# Fitting a minibinder to a Micrococcales nucleoside deaminase

The site on this Micrococcales nucleoside deaminase poses a problem of mixed chemistry. An N-terminal helix and neighbouring strands present hydrophobic side chains interspersed with charges and backbone polar groups. A binder has to cover the greasy parts without stranding the polar ones, and ours is a 78-residue minibinder that approaches with two helices. All the structures and binding effects described here come from computation, and none from measurement.

Target sequence: MLREWTETGLAAALREAEDGVAEGGMPFGAAILHGGEVIALGRNRQVQRGDFLAHAETEAIRDCIERHGRVPEGAVLVATEGPCAMCAGAALITGVRSAIVGEVHHFAGHVSQLRTEGVHVEIVDDRACIDLVTRFRADHADLWARYSAG

Starting binder: NLSKEEFEKLYDEVEEAAEKLFEKSKNSDKKDEIQNLFRFFSPTDYFSYKKAKKEGNYDASVPEKIFKLLKEKEKELD

Backbone model:
Amino acid sequence: MLREWTETGLAAALREAEDGVAEGGMPFGAAILHGGEVIALGRNRQVQRGDFLAHAETEAIRDCIERHGRVPEGAVLVATEGPCAMCAGAALITGVRSAIVGEVHHFAGHVSQLRTEGVHVEIVDDRACIDLVTRFRADHADLWARYSAG
Amino acid sequence: NLSKEEFEKLYDEVEEAAEKLFEKSKNSDKKDEIQNLFRFFSPTDYFSYKKAKKEGNYDASVPEKIFKLLKEKEKELD
């Protein structure tokens, strides 16, 4: 039960990242957990939409609001990679107070800014999340150089 | 440090204690408090378990701390 909550969220976010790569996009995925259940999903669509702002975290938050009217109290944002400044801002304004981050080896994100604003952030250093981005950077260096922005 | 077998048993006990507390909380006015507690324990338990197995370093400090807190919360529901 206890480990399964985190495992479920990371698996959902990672699947979104993997499906995004299969579409020709960047290797970033996100999910929203509530009460141990996945209630929303998102993936990076910067390449697919030609939109540098189309990040996984903002898509998951939008999906959550569409499905449930809001980000509910006690929701957890799960991201395969450290969230950027824009995604951190989106989390804050929508009432996200807890996040699980798969890895920060490839991009540290704004985890410290989220923590300063009172968001509980756990970086779980997940091997599958790290390896996906490692492989992507090796296989798609040009996309990484163009679309991986801080 | 623990043996691998002792380590796995301790984590099984943590999971069992978590399940018992969760079920007990369903009939309590503290259900939301317990779900919130699990929000913090879940990723810590996940990370600690995975790290210990990868490194072969079966440190008991994290799972023993989680177990103690779960048991304390269970007693508060009595």
């Amino acid at each position: 039960m206890l480990r399964e909550w985190t495992e479920t969220g990371l698996a959902a976010a990672l699947r979104e990242a993997e499906d995004g790569v299969a579409e020709g996009g960047m290797p970033f995925g996100a999910a929203i957990l509530h009460g141990g259940e996945v209630i929303a999903l998102g993936r990076n669509r910067q390449v697919q939409r030609g939109d540098f702002l189309a990040h996984a975290e903002t898509e998951a938050i939008r999906d959550c609001i569409e499905r449930h009217g809001r980000v509910p109290e006690g929701a957890v944002l799960v991201a395969t990679e450290g969230p950027c400044a824009m995604c951190a801002g989106a989390a804050l304004i929508t009432g996200v107070r807890s996040a699980i981050v798969g890895e920060v080896h490839h991009f540290a994100g704004h985890v410290s800014q989220l923590r300063t604003e009172g968001v509980h952030v756990e970086i779980v250093d997940d091997r599958a999340c790290i390896d996906l981005v490692t492989r992507f950077r090796a296989d798609h260096a040009d996309l990484w150089a163009r679309y991986s922005a801080g | 440090n623990l043996s691998k077998e002792e380590f796995e048993k301790l984590y099984d006990e943590v999971e069992e204690a978590a399940e018992k507390l969760f079920e007990k909380s369903k009939n309590s006015d503290k259900k939301d408090e317990i779900q919130n507690l699990f929000r913090f324990f879940s990723p810590t338990d996940y990370f600690s378990y995975k790290k210990a197995k990868k490194e072969g370093n079966y440190d008991a400090s994290v799972p023993e701390k989680i177990f103690k807190l779960l048991k304390e919360k269970e007693k508060e529901l009595d």

In the starting model, Glu15, Ala18 and Phe22 of the binder's first helix gather around the target's N-terminus. The binder's second helix touches the same region and extends across the target's strands. Each mutant is compared with the incumbent, the best design so far, and every swap is in the binder.

## 1. F40P

F40P is predicted to be strongly deleterious. Phe40, in the second helix, rests against target His120, and the mutant cannot be placed reliably. Proline removes an aromatic ring and constrains the backbone, and this particular sequence may be unable to absorb the change.

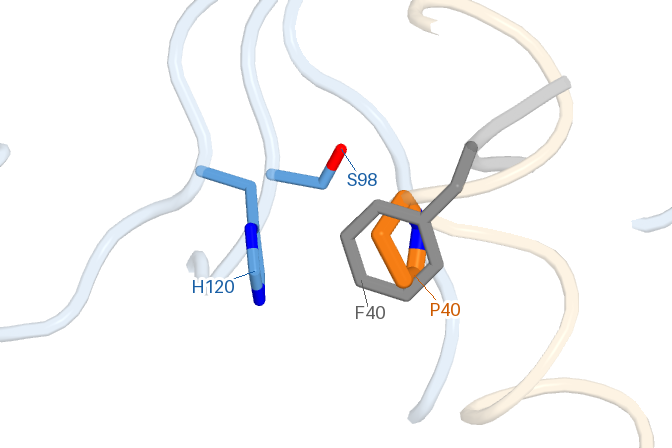
F40P near target Ser98 and His120, with the old side chain in gray, the new one in orange and target residues in blue. Here and below, any dashes link polar atoms that lie close in one sampled model; the discussion ignores those that don't recur across predictions.

## 2. P43D

With P43D, predicted affinity decreases sharply. Pro43 in the second helix lies against target Ile100 and Glu122, while the aspartate version has no dependable binding geometry. A carboxylate is plausibly a poor neighbour for both a hydrocarbon side chain and another acid.

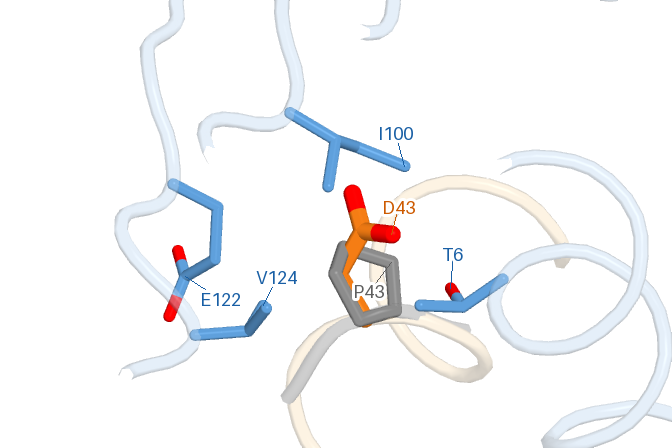
P43D, laid onto the earlier design's pose, with target Thr6, Ile100, Glu122 and Val124.

## 3. R39P

R39P scores above the incumbent and replaces it. Arg39 touches target Ser98, whereas Pro39 settles against target Gly74 and Val76 and hydrogen-bonds to Ser98 through its backbone. Binder Asp45 loses its packing against target Arg3. The compact, nonpolar ring probably suits this patch better than a long, charged chain.

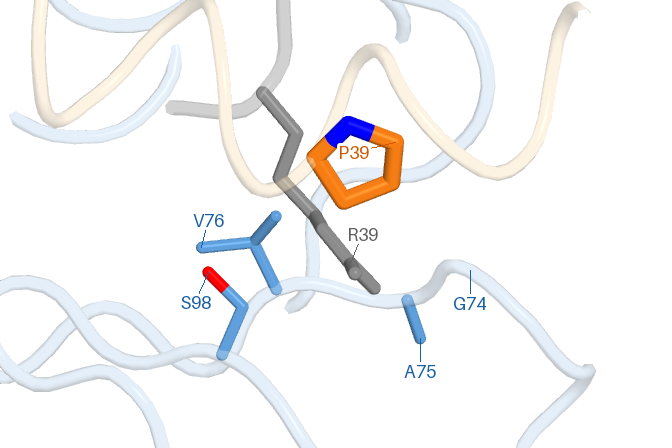
R39P beside target Gly74, Ala75, Val76 and Ser98.

## 4. V14I, A18I and P43V

Together, V14I, A18I and P43V score far below the incumbent. In the first helix, Val14 only grazes target Leu2 and Ala18 sits against it, while Pro43 covers target Ile100 and Glu122. The mutant's placement is uncertain. Crowding around Leu2 is possible, but no single swap can be blamed.

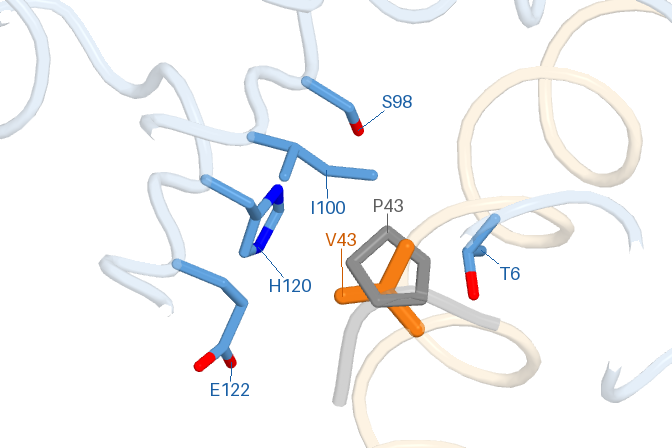
P43V among target Thr6, Ser98, Ile100, His120 and Glu122.

## 5. E15D, F22Y and S42I

Combining E15D, F22Y and S42I brings a large decrease in predicted affinity. Glu15 hydrogen-bonds to the backbone of target Met1, Leu2 and Arg3 and forms a salt bridge with Arg3. Phe22 covers target Met1 and Trp5, and Ser42 hydrogen-bonds to target Leu2 and Thr6. No trustworthy complex emerges, and we cannot separate the effects of a shorter acid, a more polar ring and a lost hydroxyl.

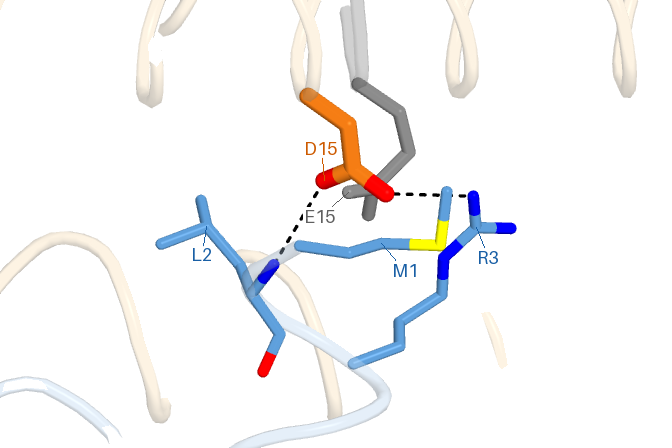
E15D beside target Met1, Leu2 and Arg3.

## 6. F40P

F40P, now on the Pro39 background, is again predicted to be strongly deleterious. The phenyl contact with target His120 is given up, and the model finds no convincing way to dock the mutant. Having proline next door is evidently not enough to accommodate the swap.

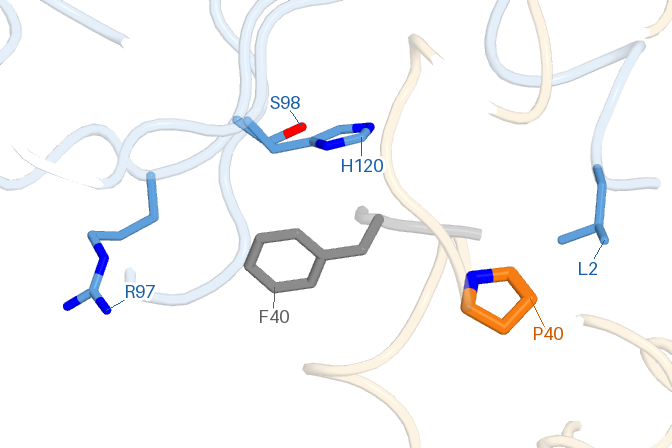
F40P, laid onto the earlier design's pose, with target Leu2, Arg97, Ser98 and His120.

## 7. F47K

Predicted affinity increases greatly with F47K, which becomes the incumbent. In the second helix, Phe47 lies along target Glu122 and Ile123. Lysine keeps those contacts, reaches target Val124 and hydrogen-bonds to the Ile123 backbone. A polar side chain seems to suit this acid-bearing stretch of strand better than a phenyl ring, though the new bond need not be the cause.

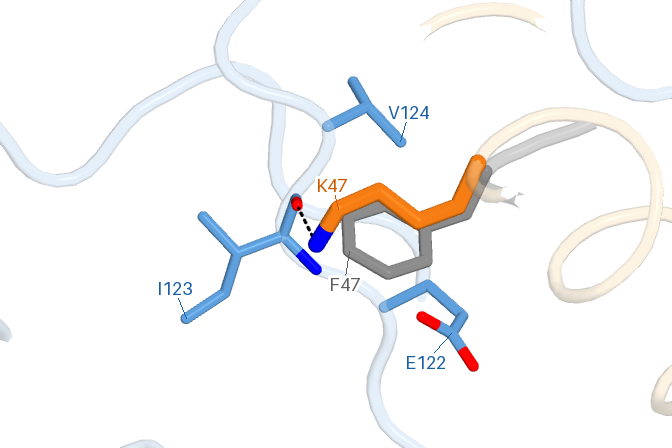
F47K alongside target Glu122, Ile123 and Val124.

## 8. N36F

N36F scores far below the incumbent. Asn36, in the second helix, touches Glu73 in a target loop, and phenylalanine does too. An amide is the more natural partner for an acid, but the unchanged contact does not explain so large a drop.

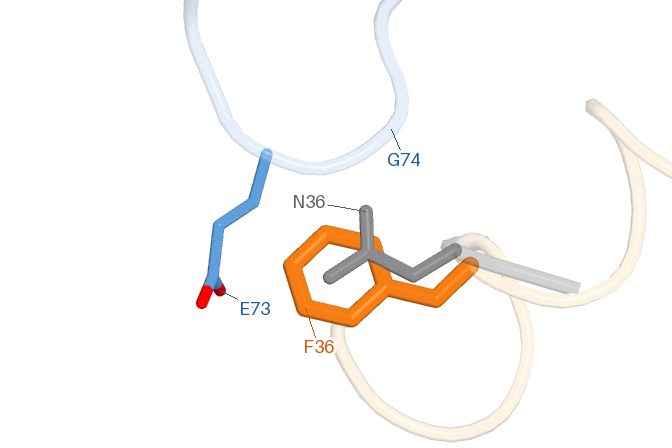
N36F near target Glu73 and Gly74.

## 9. F38L

F38L is predicted to be highly deleterious. Phe38 in the second helix spans target Met1, Leu2 and Trp5, but leucine misses Met1. Binder Asn36 gains a hydrogen bond to the target Gly74 backbone, while Pro39 loses target Gly74 and its Ser98 bond, and Phe40 leaves target Arg97. In this background, the smaller side chain may let the whole segment shift.

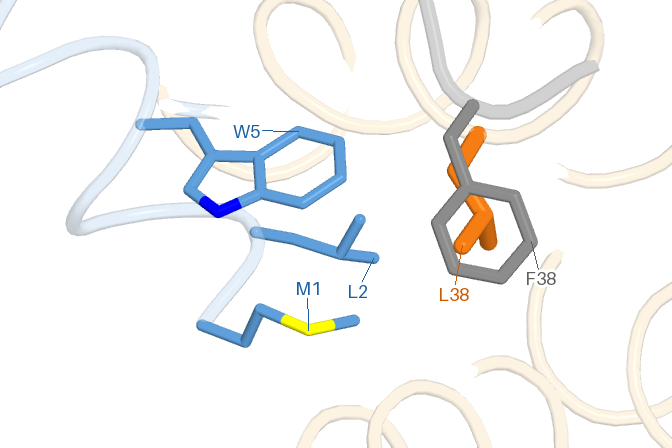
F38L against target Met1, Leu2 and Trp5.

## 10. Y46N

Y46N causes a steep decrease in predicted affinity. From the second helix, Tyr46 bridges target Arg3, Thr6, Glu7 and Leu10 on one side and Val124 on the other. The mutant has no reliable placement, probably because a short amide cannot fill the space between them.

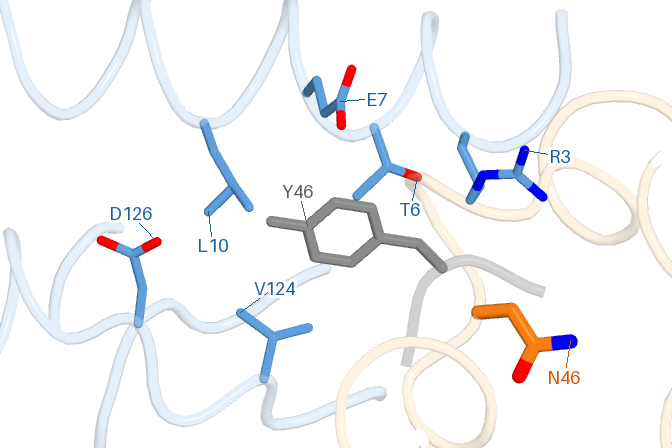
Y46N, laid onto the earlier design's pose, with target Arg3, Thr6, Glu7, Leu10, Val124 and Asp126.

## 11. S42E

S42E scores far below the incumbent. Ser42, in the second helix, nestles against target Leu2 and Trp5, hydrogen-bonding to the Leu2 backbone and to both backbone and side chain of target Thr6. Glutamate retains only the Trp5 contact and the bond from its own backbone to Thr6. Binder Asp45 also loses its salt bridge with target Arg3. The site appears to need a small hydroxyl, which can donate a hydrogen bond where a carboxylate cannot.

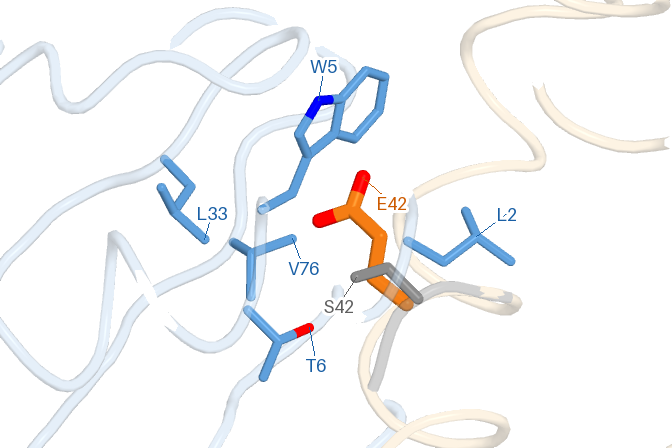
S42E among target Leu2, Trp5, Thr6, Leu33 and Val76.

## 12. A18V

For A18V, the prediction is strongly deleterious. The Ala18 methyl meets target Leu2 directly, and with valine the model cannot settle on a complex. Branching so near the backbone probably crowds Leu2, and valine is also less comfortable in a helix.

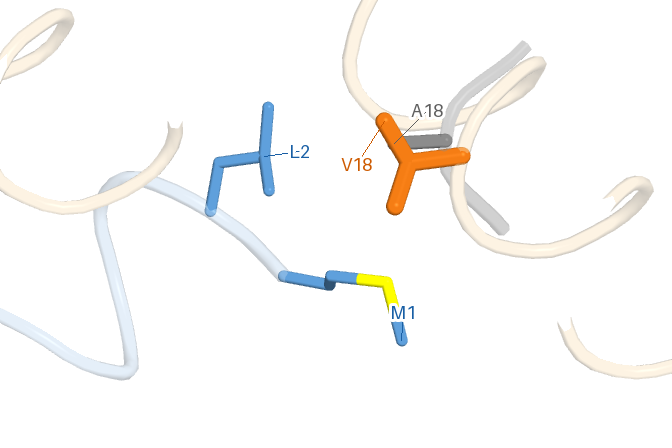
A18V, laid onto the earlier design's pose, with target Met1 and Leu2.

## 13. K47T

K47T is predicted to be roughly neutral, and lysine stays. Threonine touches only target Glu122, giving up Ile123, Val124 and the backbone hydrogen bond, while binder Tyr46 loses target Leu10. Since all this costs so little, the earlier gain may owe more to replacing phenylalanine with something polar than to lysine's particular contacts.

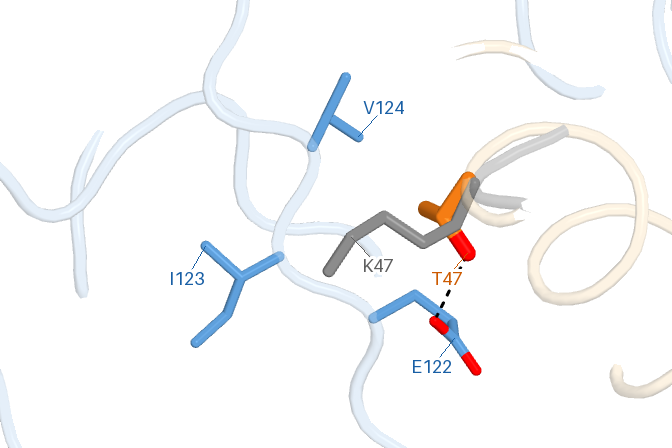
K47T alongside target Glu122, Ile123 and Val124.

## 14. Q35L, F40P and D45V

Q35L, F40P and D45V together are predicted to be beneficial, and all are carried forward. Position 35 has no persistent target contact before or after. Pro40 keeps target His120 but drops the phenylalanine's contacts with target Arg97 and Ser98. Val45 leans against target Arg3, where aspartate forms a salt bridge and touches target Leu2. Binder Pro39 and Ser42 also lose the hydrogen bonds from their backbones.

These mostly subtractive changes do not explain the gain, and no swap can take the credit alone. Proline at 40 evidently depends on context, which now includes Lys47 as well as Leu35 and Val45.

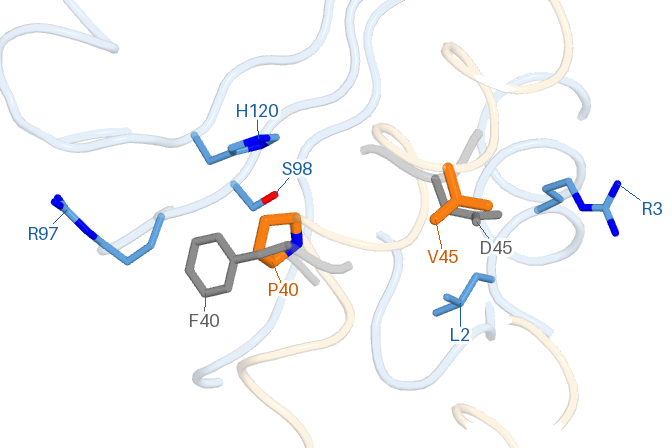
F40P and D45V with target Leu2, Arg3, Arg97, Ser98 and His120.

## 15. N36F, F38L and N57I

With N36F, F38L and N57I, predicted affinity is essentially unchanged, so the incumbent stays. Phe36 gives up the hydrogen bond that Asn36 now makes to target Glu73, but touches both Glu73 and target Arg97. Leu38 keeps target Trp5 and loses Met1 and Leu2. Loop position 57 stays clear of the target. Two swaps that each score poorly alone are tolerated together in this newer background, and the contacts do not say why.

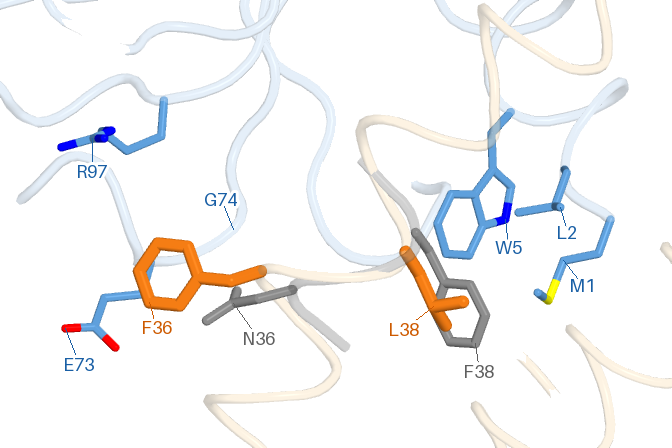
F38L and N36F with target Met1, Leu2, Trp5, Glu73, Gly74 and Arg97.

## 16. S42G

Predicted affinity decreases heavily with S42G. Glycine makes a backbone hydrogen bond to target Thr6 but cannot reproduce serine's side-chain bonds, and binder Phe41 loses target Leu2. New bonds from binder Pro39 to target Ser98 and from binder Thr44 to target His120 do not compensate. Taken with the glutamate result, this suggests that the hydroxyl matters as well as small size.

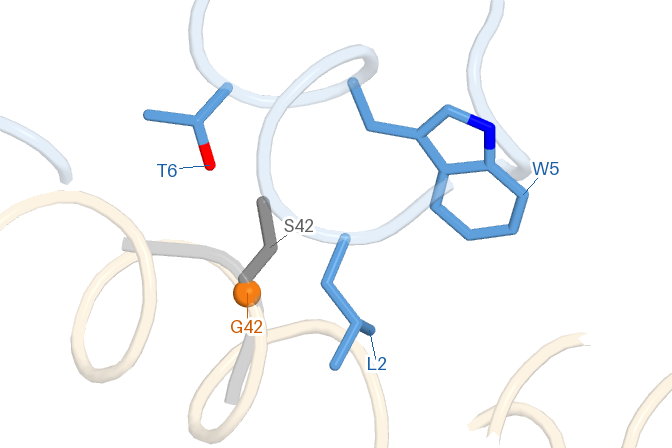
S42G beside target Leu2, Trp5 and Thr6.

## 17. F41L

F41L scores level with the incumbent and is not adopted. Both side chains reach target Leu2 from the second helix. Hydrophobic contact seems sufficient here, with no need for an aromatic ring.

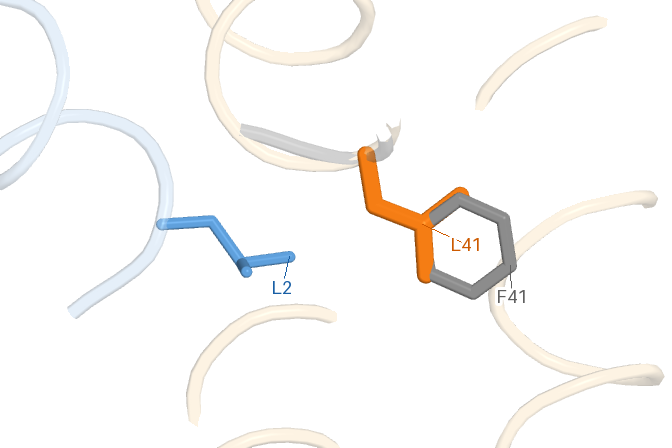
F41L against target Leu2.

## 18. A18M

A18M is predicted to be deleterious, though less severely than valine at this position. Methionine still touches target Leu2, but binder Phe22 loses target Trp5 and Asn36 loses target Glu73, despite a new salt bridge from binder Asp12 to target Arg3. A flexible chain can probably fit where a branched one struggles, at the price of displacing its neighbours.

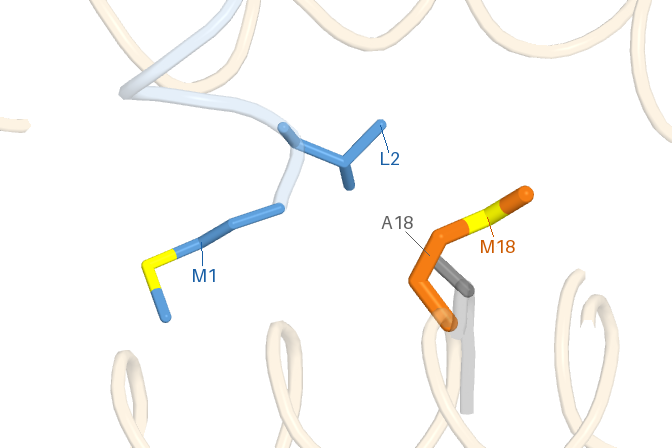
A18M beside target Met1 and Leu2.

## 19. P43K, Y46E and K47R

P43K, Y46E and K47R together score far below the incumbent, and the mutant's position on the target is unresolved. The swaps replace Pro43 against target Ile100, Tyr46 between the target's helix and Val124, and Lys47, now salt-bridged to target Glu122. Charge at 43 and loss of the ring at 46 are plausible culprits given the single swaps, but neither is isolated here.

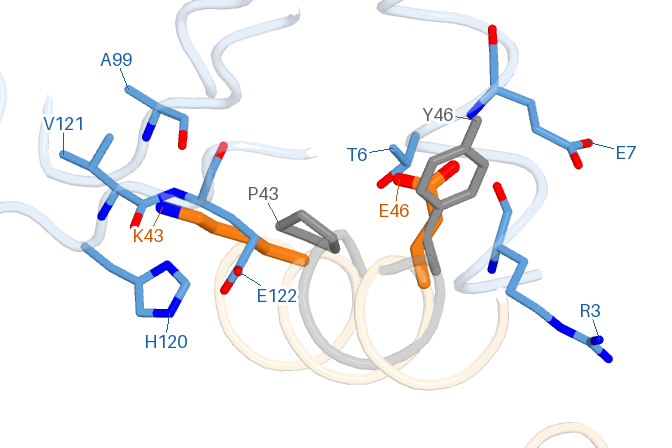
Y46E and P43K, laid onto the earlier design's pose, with target Arg3, Thr6, Glu7, His120 and Glu122.

## The best design

The best design is mutant 14, carrying Q35L, R39P, F40P, D45V and F47K. It scores far above the start, and its interface is modelled with confidence.

Final binder: NLSKEEFEKLYDEVEEAAEKLFEKSKNSDKKDEILNLFPPFSPTVYKSYKKAKKEGNYDASVPEKIFKLLKEKEKELD

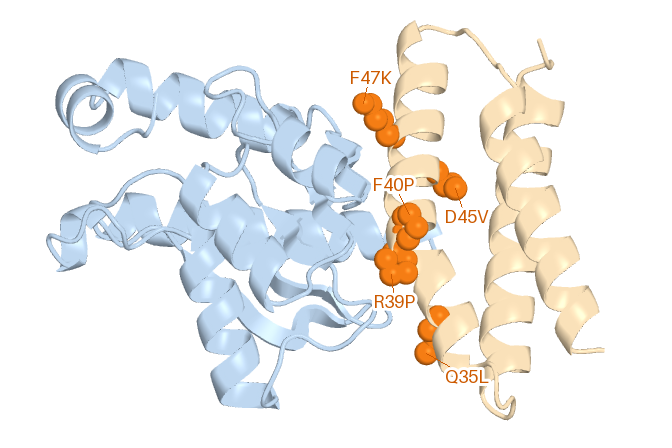
The final complex, with the target in pale blue, the binder in pale orange and side chains that differ from the start as orange spheres.

## What this target wants

The predictions favor a close fit around the target's N-terminal helix. They call for serine at binder position 42 to hydrogen-bond with target Leu2 and Thr6, alanine at 18 against Leu2, and a broad ring, Tyr46, reaching from that helix to target Val124. Binder Glu15 caps the target's N-terminal backbone and Phe22 covers its Met1 and Trp5, although neither is tested alone. Phenylalanine is the safer choice at 38, while phenylalanine or leucine serves at 41.

Along the target's strands, the predictions favor proline at 39 against Gly74 and Val76, proline at 43 against Ile100, and a polar residue, lysine or threonine, at 47 beside Glu122. They argue against extra bulk at 18, losing the hydroxyl at 42, an acid at 43 and a short polar side chain at 46. Swaps at 36, 38 and 40 depend on their surroundings and are best judged in the full sequence that will carry them.